# An antibody Fv against an actinomycete S1 motif protein

The target was an S1 motif domain-containing protein from Actinomycetes: MSWQEFLARHQAGDVIEGVVTQEVPFGSFVEYEGVTGLAYQESWPVGTRVSVRILEIDPEKQRFSLASA

The starting binder was an antibody Fv: VH: EVQLVESGGGLVQPGGSLRLSCAASEFSISKYAMSWVRQAPGKGLEWVSVISRSGRISYADSVKGRFTISRDNSKNTLYLQMNSLRAEDTGVYYCARFEGGYLDYWGQGTLVTVSS VL: DIQMTQSPSSLSASVGDRVTITCQASQDVEDLLNWYQQKPGKAPKLLIFDATKLQTGVPSRFSASGSGTDFTFTISSLQPEDIATYYCHQTWTMKSTFGQGTRLEIK

The predicted pose of the binder on its target:
Amino acid sequence: MSWQEFLARHQAGDVIEGVVTQEVPFGSFVEYEGVTGLAYQESWPVGTRVSVRILEIDPEKQRFSLASA
Amino acid sequence: EVQLVESGGGLVQPGGSLRLSCAASEFSISKYAMSWVRQAPGKGLEWVSVISRSGRISYADSVKGRFTISRDNSKNTLYLQMNSLRAEDTGVYYCARFEGGYLDYWGQGTLVTVSS
Amino acid sequence: DIQMTQSPSSLSASVGDRVTITCQASQDVEDLLNWYQQKPGKAPKLLIFDATKLQTGVPSRFSASGSGTDFTFTISSLQPEDIATYYCHQTWTMKSTFGQGTRLEIK
């Protein structure tokens, strides 16, 4: 999915299912259909499938913030 | 104001053990990722360990299997249990708080000396 | 593990000079790159986070740029109080890593 496609299909509050691709000290990166979000202060092993809610969308970083659903 | 105060450093023989403490004030240690960073005399900073908000832990390869990071949320204190100490573990040990992707508050450090 | 290589290892400059320090990551760390200042006998102090953002209270003569693997830290007009060692720091992985440091002295 392209970033433009993601922006057209999604908004803050949407619940999506993604896969954890990276752990960082302050949270986890989650991939959803080719775009990446950050679940701040949520830590799961790489490869974990998670249900998360979109909090904010960052056009400059082409990334979205998440919380566990 | 946020404060981090390390203690428990000292002189220890190779193969010995030491437990470092980091008392936090003005914030809850349970709400942040916390890290230990060390510095050998005259050398650069070396990351040692992190514990995430959810309790996930990682260690530098040089200390893995010998050091254990932990925290006691009721005492608002971070710990580093150091076993099987080696001369190369000598240095000042800092605790620090992750705010987002950076360490915004650091303690003053506590000196660990491993010497025969 | 991600290696961070700083250049130069040390440098001397005069008050008022423009000072530039570089940091190269062994792999892409996006913008998760921080800069710290450490004065002798003191804990490190955060100056810049997320590659380019000044921490509150840091003078505007400090700036930084870059993303991915190549990062630059600049002091636009060196002041006597800027004598310190400077470190870059990546937090792209759980095993965060520091550069080896750059010692800055006044001529």

The site combined strand residues Gln22, Glu23, Val24, Phe29, Leu38, Tyr40 and Arg63 with loop residues Pro25, Phe26, Gln41, Glu42, Ser43, Glu60 and Lys61. Target residues carry no prefix here, while H: and L: mark the binder's heavy and light chains, each numbered sequentially rather than by an antibody scheme. Every structure and binding outcome below was predicted by computation, and none was measured.

## CDR-H2 and CDR-L3

The first variant was H:Arg56→Tyr + L:Thr91→Met. The arginine had formed a salt bridge with Glu23 and rested against Ser43 and Pro45, while the threonine only grazed Val24, Pro25 and Phe26. Predicted affinity was lower than for the starting design. Neither new side chain could be placed reliably. Tyrosine cannot make the salt bridge, which was a plausible cost, but either change could have been responsible.

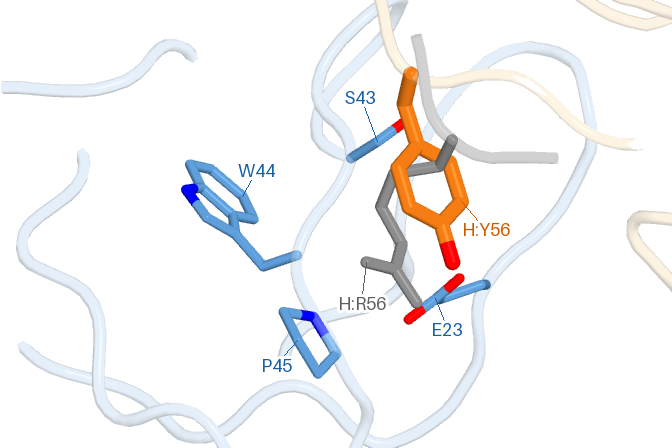
H:Arg56→Tyr beside Glu23, Ser43, Trp44 and Pro45, with the old side chain in gray, the new one in orange and target residues in blue. In every panel, a dashed line is a polar contact in that particular model; the discussion ignores those that don't recur across predictions.

In H:Ser54→Arg + L:Trp92→Phe, the serine had only brushed Ser43, and the tryptophan had lain against Gln22 and Phe29, with a backbone hydrogen bond to Gln22. The computed binding verdict was favorable. H:Arg54 reached along Glu42 and Ser43 and formed a salt bridge with Glu42, while L:Phe92 kept the tryptophan's contacts. Nearby, L:Met94 gained contact with Pro25, and H:Arg56 sat less snugly against Glu23. The new charge pair was the likeliest benefit, though it was not tested alone. Both changes went into the parent sequence, the best design so far and the basis for further variants.

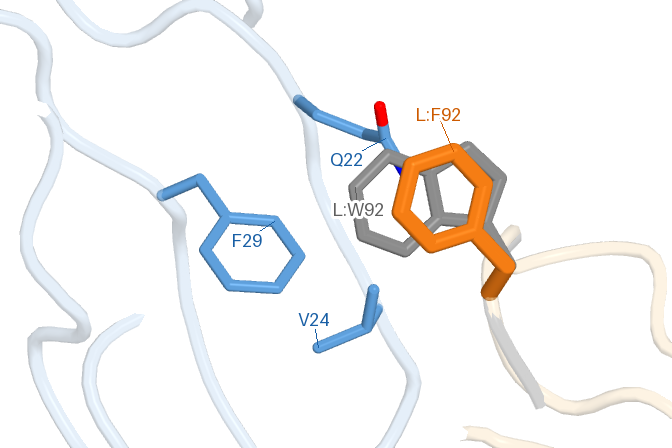
L:Trp92→Phe with Gln22, Val24 and Phe29.

H:Arg53→Ile + L:Thr93→Asn replaced an arginine that leaned on Gln41 and a threonine that skimmed the stretch from Gln22 to Pro25. With these changes, modelled affinity slipped. Both new residues kept those contacts, while H:Arg54 gained a hydrogen bond to the Gln41 backbone and lost its close fit against Glu42. That shift may have mattered, but the contacts gave no clear explanation.

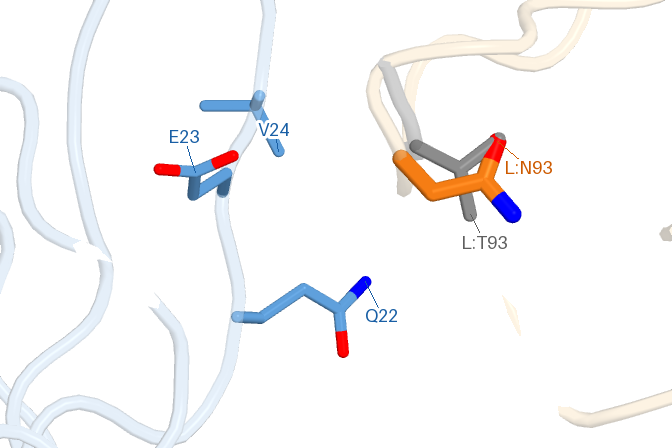
L:Thr93→Asn with Gln22, Glu23 and Val24.

H:Arg53→His + L:Phe92→Tyr altered the same neighbor of Gln41, together with the ring lying on Gln22 and Phe29. The predicted interaction was essentially unaffected, and the parent sequence stayed. Histidine still met Gln41, and tyrosine held on to Gln22 but no longer lay against Phe29. A polar ring at H:53 and a hydroxyl at L:92 seemed tolerable, at least together.

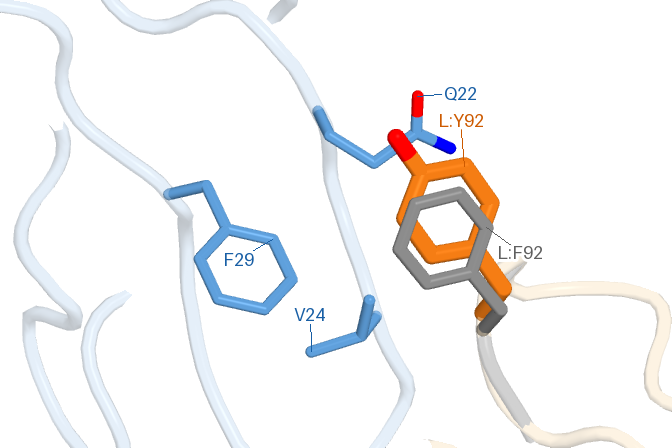
L:Phe92→Tyr with Gln22, Val24 and Phe29.

H:Arg56→Pro + L:Phe92→Leu exchanged the arginine that paired with Glu23 and touched Ser43 and Pro45, along with the ring on Gln22 and Phe29. The expected affinity was compromised. Proline retained only Ser43, and leucine only the backbone hydrogen bond to Gln22. H:Ser52 also moved its hydrogen bond from Ser43 to the Pro25 backbone. Both changed positions shed contacts, so both may have contributed.

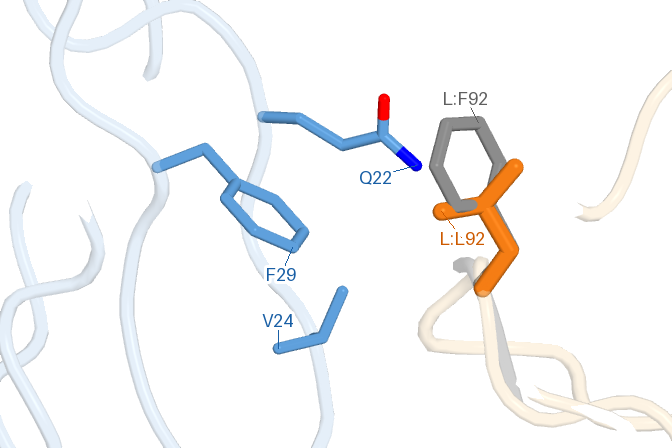
L:Phe92→Leu with Gln22, Val24 and Phe29.

Next came H:Arg54→Tyr + L:Thr93→Asn, at the arginine engaging Glu42 and Ser43 and the threonine lying loosely beside Gln22 to Pro25. Relative to the parent sequence, predicted affinity was lowered. Tyrosine settled against Gln41 and Ser43 with no salt bridge to Glu42, and H:Ser52 lost its hydrogen bond to Ser43. This fitted a need for positive charge at H:54. However, L:Asn93, though still peripheral, had now appeared in two unfavorable variants and could not be cleared.

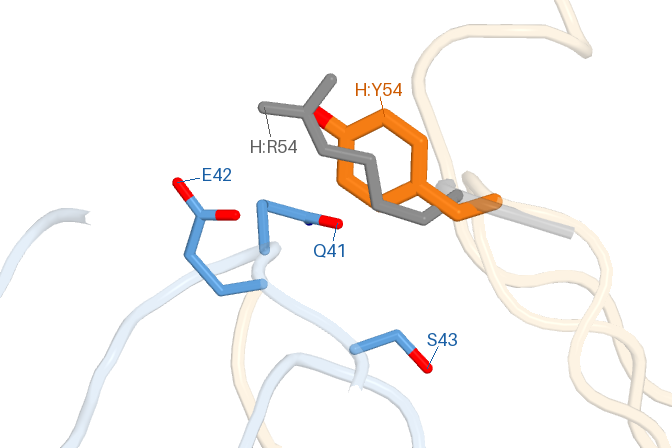
H:Arg54→Tyr with Gln41, Glu42 and Ser43.

## Gln41 and the aromatic surface

H:Arg53→Trp changed only the residue resting on Gln41. Computed affinity was lower than for the parent sequence. Tryptophan also rested on Gln41, so the contacts did not account for the loss. Since histidine had been tolerated, the indole's bulk or lower polarity seemed a likelier cause than the missing charge alone.

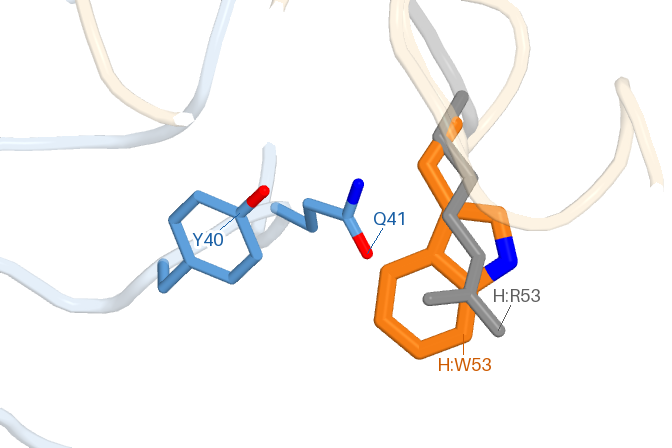
H:Arg53→Trp with Tyr40 and Gln41.

L:Phe92→Leu, now by itself, replaced the ring that contacted Gln22 and Phe29. The predicted verdict on binding was unfavorable. The backbone hydrogen bond to Gln22 survived, but the side chain no longer fitted against either residue. A flat aromatic ring probably covered this strand surface in a way that a shorter, branched side chain could not.

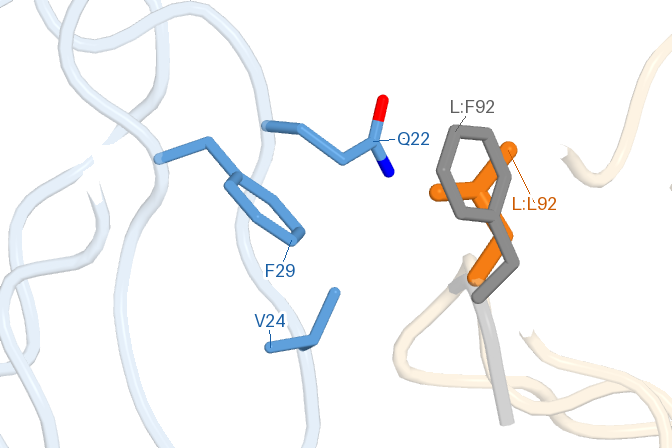
L:Phe92→Leu beside Gln22, Val24 and Phe29.

In H:Arg53→Leu + H:Gly101→Met, the arginine had touched Gln41, and the CDR-H3 glycine had scarcely reached Phe26. Modelled affinity fell. Leucine kept the Gln41 contact and methionine made a fuller one with Phe26, so added contact did not ensure a gain. A hydrophobic residue at H:53 may again have been the liability, although the methionine's own effect was unknown.

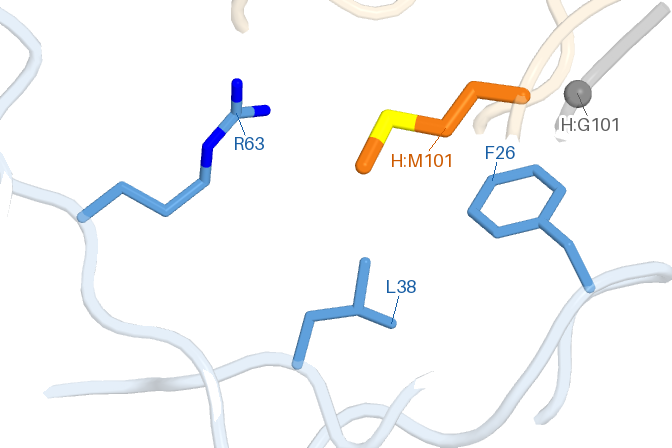
H:Gly101→Met with Phe26, Leu38 and Arg63.

L:Phe92→Tyr alone added a hydroxyl to the ring on Gln22 and Phe29. The computed interaction was about the same, and phenylalanine was retained. Tyrosine kept the backbone hydrogen bond and this time touched both residues. Because it had also been tolerated without the Phe29 contact, an aromatic side chain appeared to matter more than that particular contact.

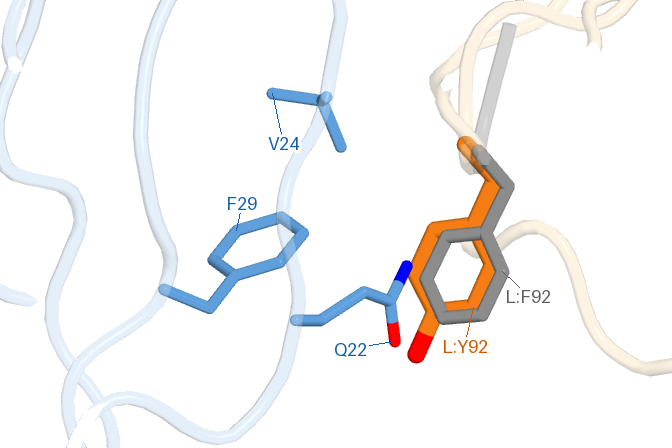
L:Phe92→Tyr beside Gln22, Val24 and Phe29.

## The heavy chain around Pro25 and Tyr40

H:Lys31→Ser + H:Gly100→Leu involved residues with only glancing contacts, the lysine with Gln41 and the glycine with Phe26 and Tyr40. Introduced together, the changes left predicted affinity roughly conserved, and neither was kept. Serine remained marginal, while leucine lay against Tyr40. Simply covering that ring with a hydrophobic group seemed to add little.

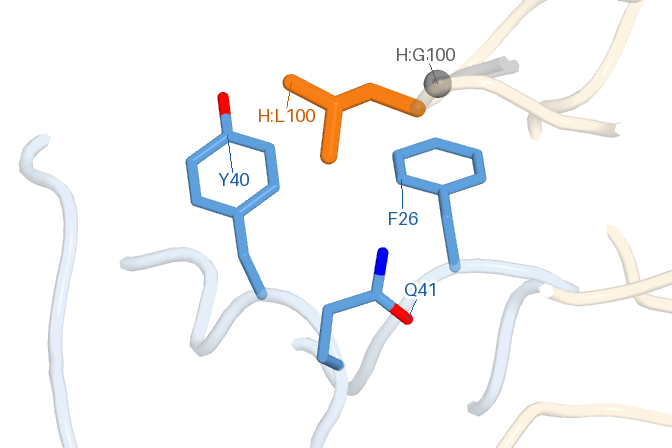
H:Gly100→Leu with Phe26, Tyr40 and Gln41.

Then came H:Ser52→Asn + H:Phe98→Lys. The serine had hydrogen-bonded to Ser43, and the phenylalanine had sat against Pro25. Relative to the parent sequence, expected affinity was sharply lowered. Neither replacement had a trustworthy modelled position, so any explanation was tentative. Burying a charge against a nonpolar proline would be costly, and asparagine might not fit where serine did.

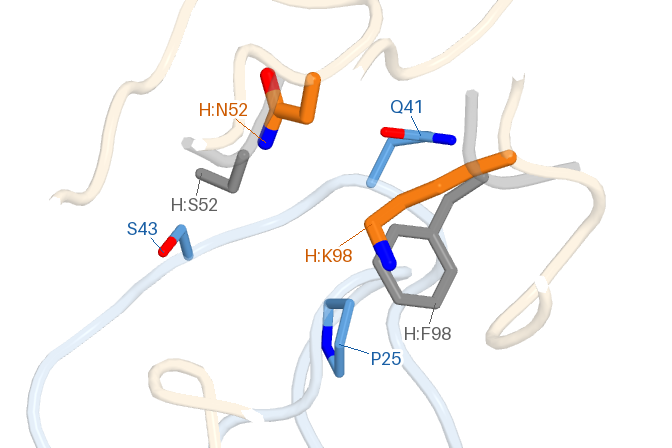
H:Ser52→Asn + H:Phe98→Lys with Pro25, Gln41 and Ser43.

H:Val50→Ile + H:Arg53→Glu replaced a valine just within reach of Pro25 and the arginine on Gln41. This variant's predicted affinity was lower. Isoleucine and L:Thr91 closed in on Pro25 as L:Met94 lost contact with it, and L:Asp31 lost a salt bridge to Arg63. Glutamate still met Gln41, but its charge may have been unwelcome near Glu42. That effect could not be separated from the rearrangement around Pro25.

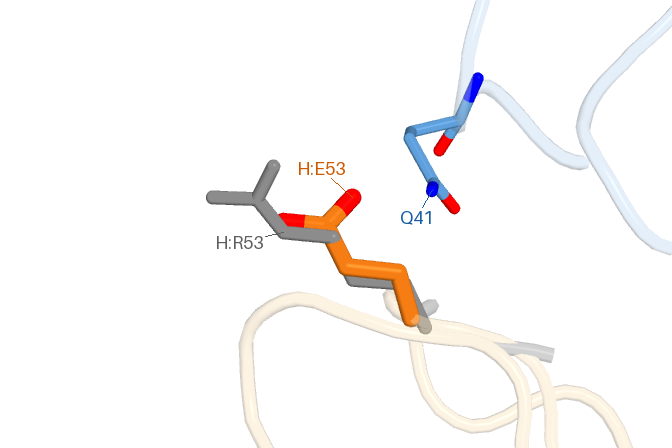
H:Arg53→Glu with Gln41.

H:Gly100→Lys put a long side chain where glycine had lightly touched Phe26 and Tyr40. The modelled binding verdict was favorable, and the lysine joined the parent sequence. It lay along Tyr40, while H:Ala33 gained a backbone hydrogen bond to Gln41 and H:Phe98 extended its contact to Phe26. Leucine had also reached Tyr40 with no evident benefit, so lysine's flexibility or charged tip probably mattered, perhaps by letting neighboring residues settle. It made no salt bridge with the target.

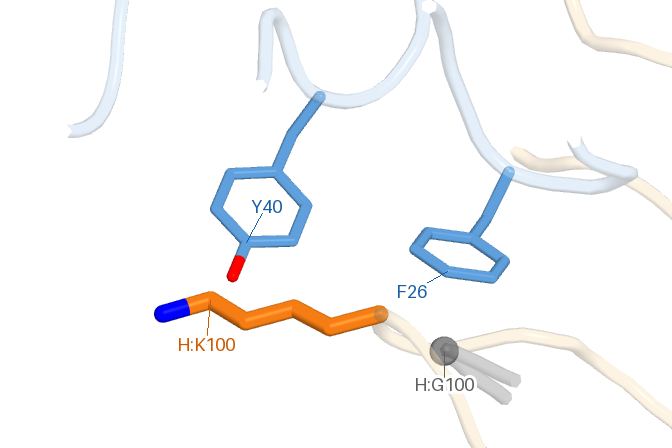
H:Gly100→Lys with Phe26 and Tyr40.

## CDR-H3 and its neighbors near Phe26

In H:Tyr32→Trp + H:Phe98→Leu, the tyrosine had grazed Gln41 and the phenylalanine had covered Pro25 and Phe26. The predicted interaction suffered. Leucine kept both partners, and tryptophan only skimmed Tyr40 and Gln41. H:Ala33 and H:Ser52 gained contact with Pro25 but lost their hydrogen bonds to Gln41 and Ser43, respectively. H:Arg54 traded its close fit against Glu42 for a hydrogen bond to the Gln41 backbone. The cost may have come from this disturbed polar network, through either change.

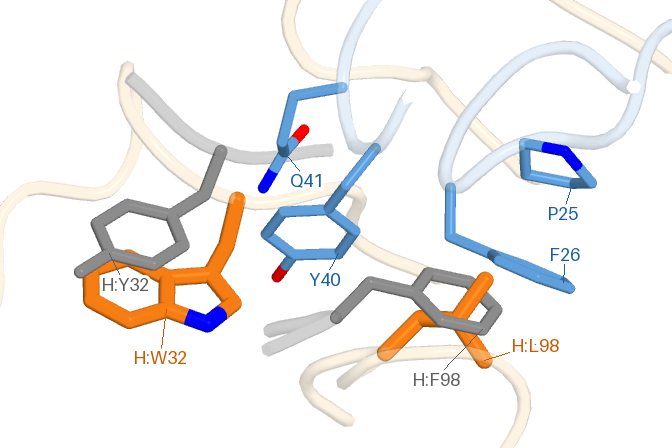
H:Tyr32→Trp + H:Phe98→Leu with Pro25, Phe26, Tyr40 and Gln41.

H:Gly101→Glu + L:Glu30→Ile replaced the glycine at the edge of Phe26 and a glutamate that formed a salt bridge with Arg63. Together they improved the computed affinity, and both were kept. H:Glu101 lay against Phe26 and Tyr40, hydrogen-bonded to Tyr40 and formed a salt bridge with Lys61. L:Asp50 drew closer to Lys61 as L:Asp31 lost its salt bridge to that lysine. L:Ile30 made only faint contact with Phe29 and Arg63. The new glutamate, with methylenes for the rings and a carboxylate for the polar groups, was the more plausible source of the gain, but neither change was tested alone.

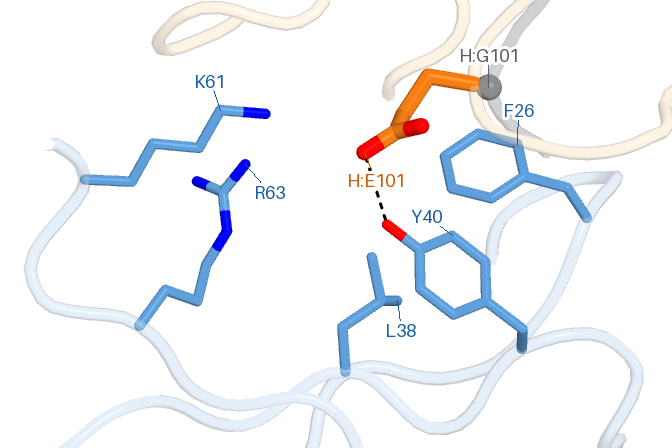
H:Gly101→Glu with Phe26, Leu38, Tyr40, Lys61 and Arg63.

## The whole interface

The best design carried H:Ser54→Arg + H:Gly100→Lys + H:Gly101→Glu + L:Glu30→Ile + L:Trp92→Phe. It was predicted to bind far better than the starting Fv, with moderate confidence in the modelled interface.

Its sequence was: VH: EVQLVESGGGLVQPGGSLRLSCAASEFSISKYAMSWVRQAPGKGLEWVSVISRRGRISYADSVKGRFTISRDNSKNTLYLQMNSLRAEDTGVYYCARFEKEYLDYWGQGTLVTVSS VL: DIQMTQSPSSLSASVGDRVTITCQASQDVIDLLNWYQQKPGKAPKLLIFDATKLQTGVPSRFSASGSGTDFTFTISSLQPEDIATYYCHQTFTMKSTFGQGTRLEIK

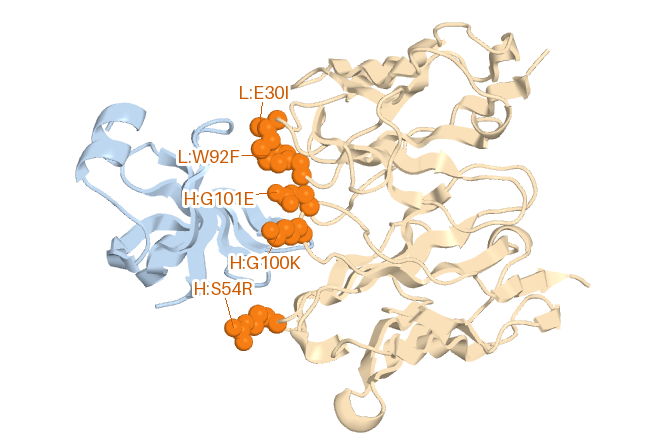
The final complex, with the target in pale blue, the binder in pale orange and side chains that differ from the start as orange spheres.

The predictions favored a nonpolar center with matched charges around it. In the center, H:Phe98 covered Pro25 and Phe26, L:Leu32 met Phe26 and Phe29, and L:Met94 lay along Glu23 to Pro25. L:92 called for an aromatic ring beside Gln22, with phenylalanine and tyrosine about equal.

On the acidic side, the models favored arginines at H:54 and H:56, facing Glu42 and Glu23, with a small hydrogen-bonding serine at H:52 for Ser43. On the basic side they favored carboxylates, with H:Glu101 and L:Asp50 at Lys61 and L:Asp31 at Arg63. Lysine at H:100, against Tyr40, was the only change that improved predicted binding when made alone. H:53 did best with arginine or histidine beside Gln41.

The clearest things to avoid were leucine at L:92 and tryptophan at H:53. On the less direct evidence of paired changes, the predictions also argued against aliphatic or acidic residues at H:53, asparagine at L:93, and giving up the arginine at H:54 or H:56. They were least favorable when a lysine at H:98, in the nonpolar center, was combined with asparagine at H:52.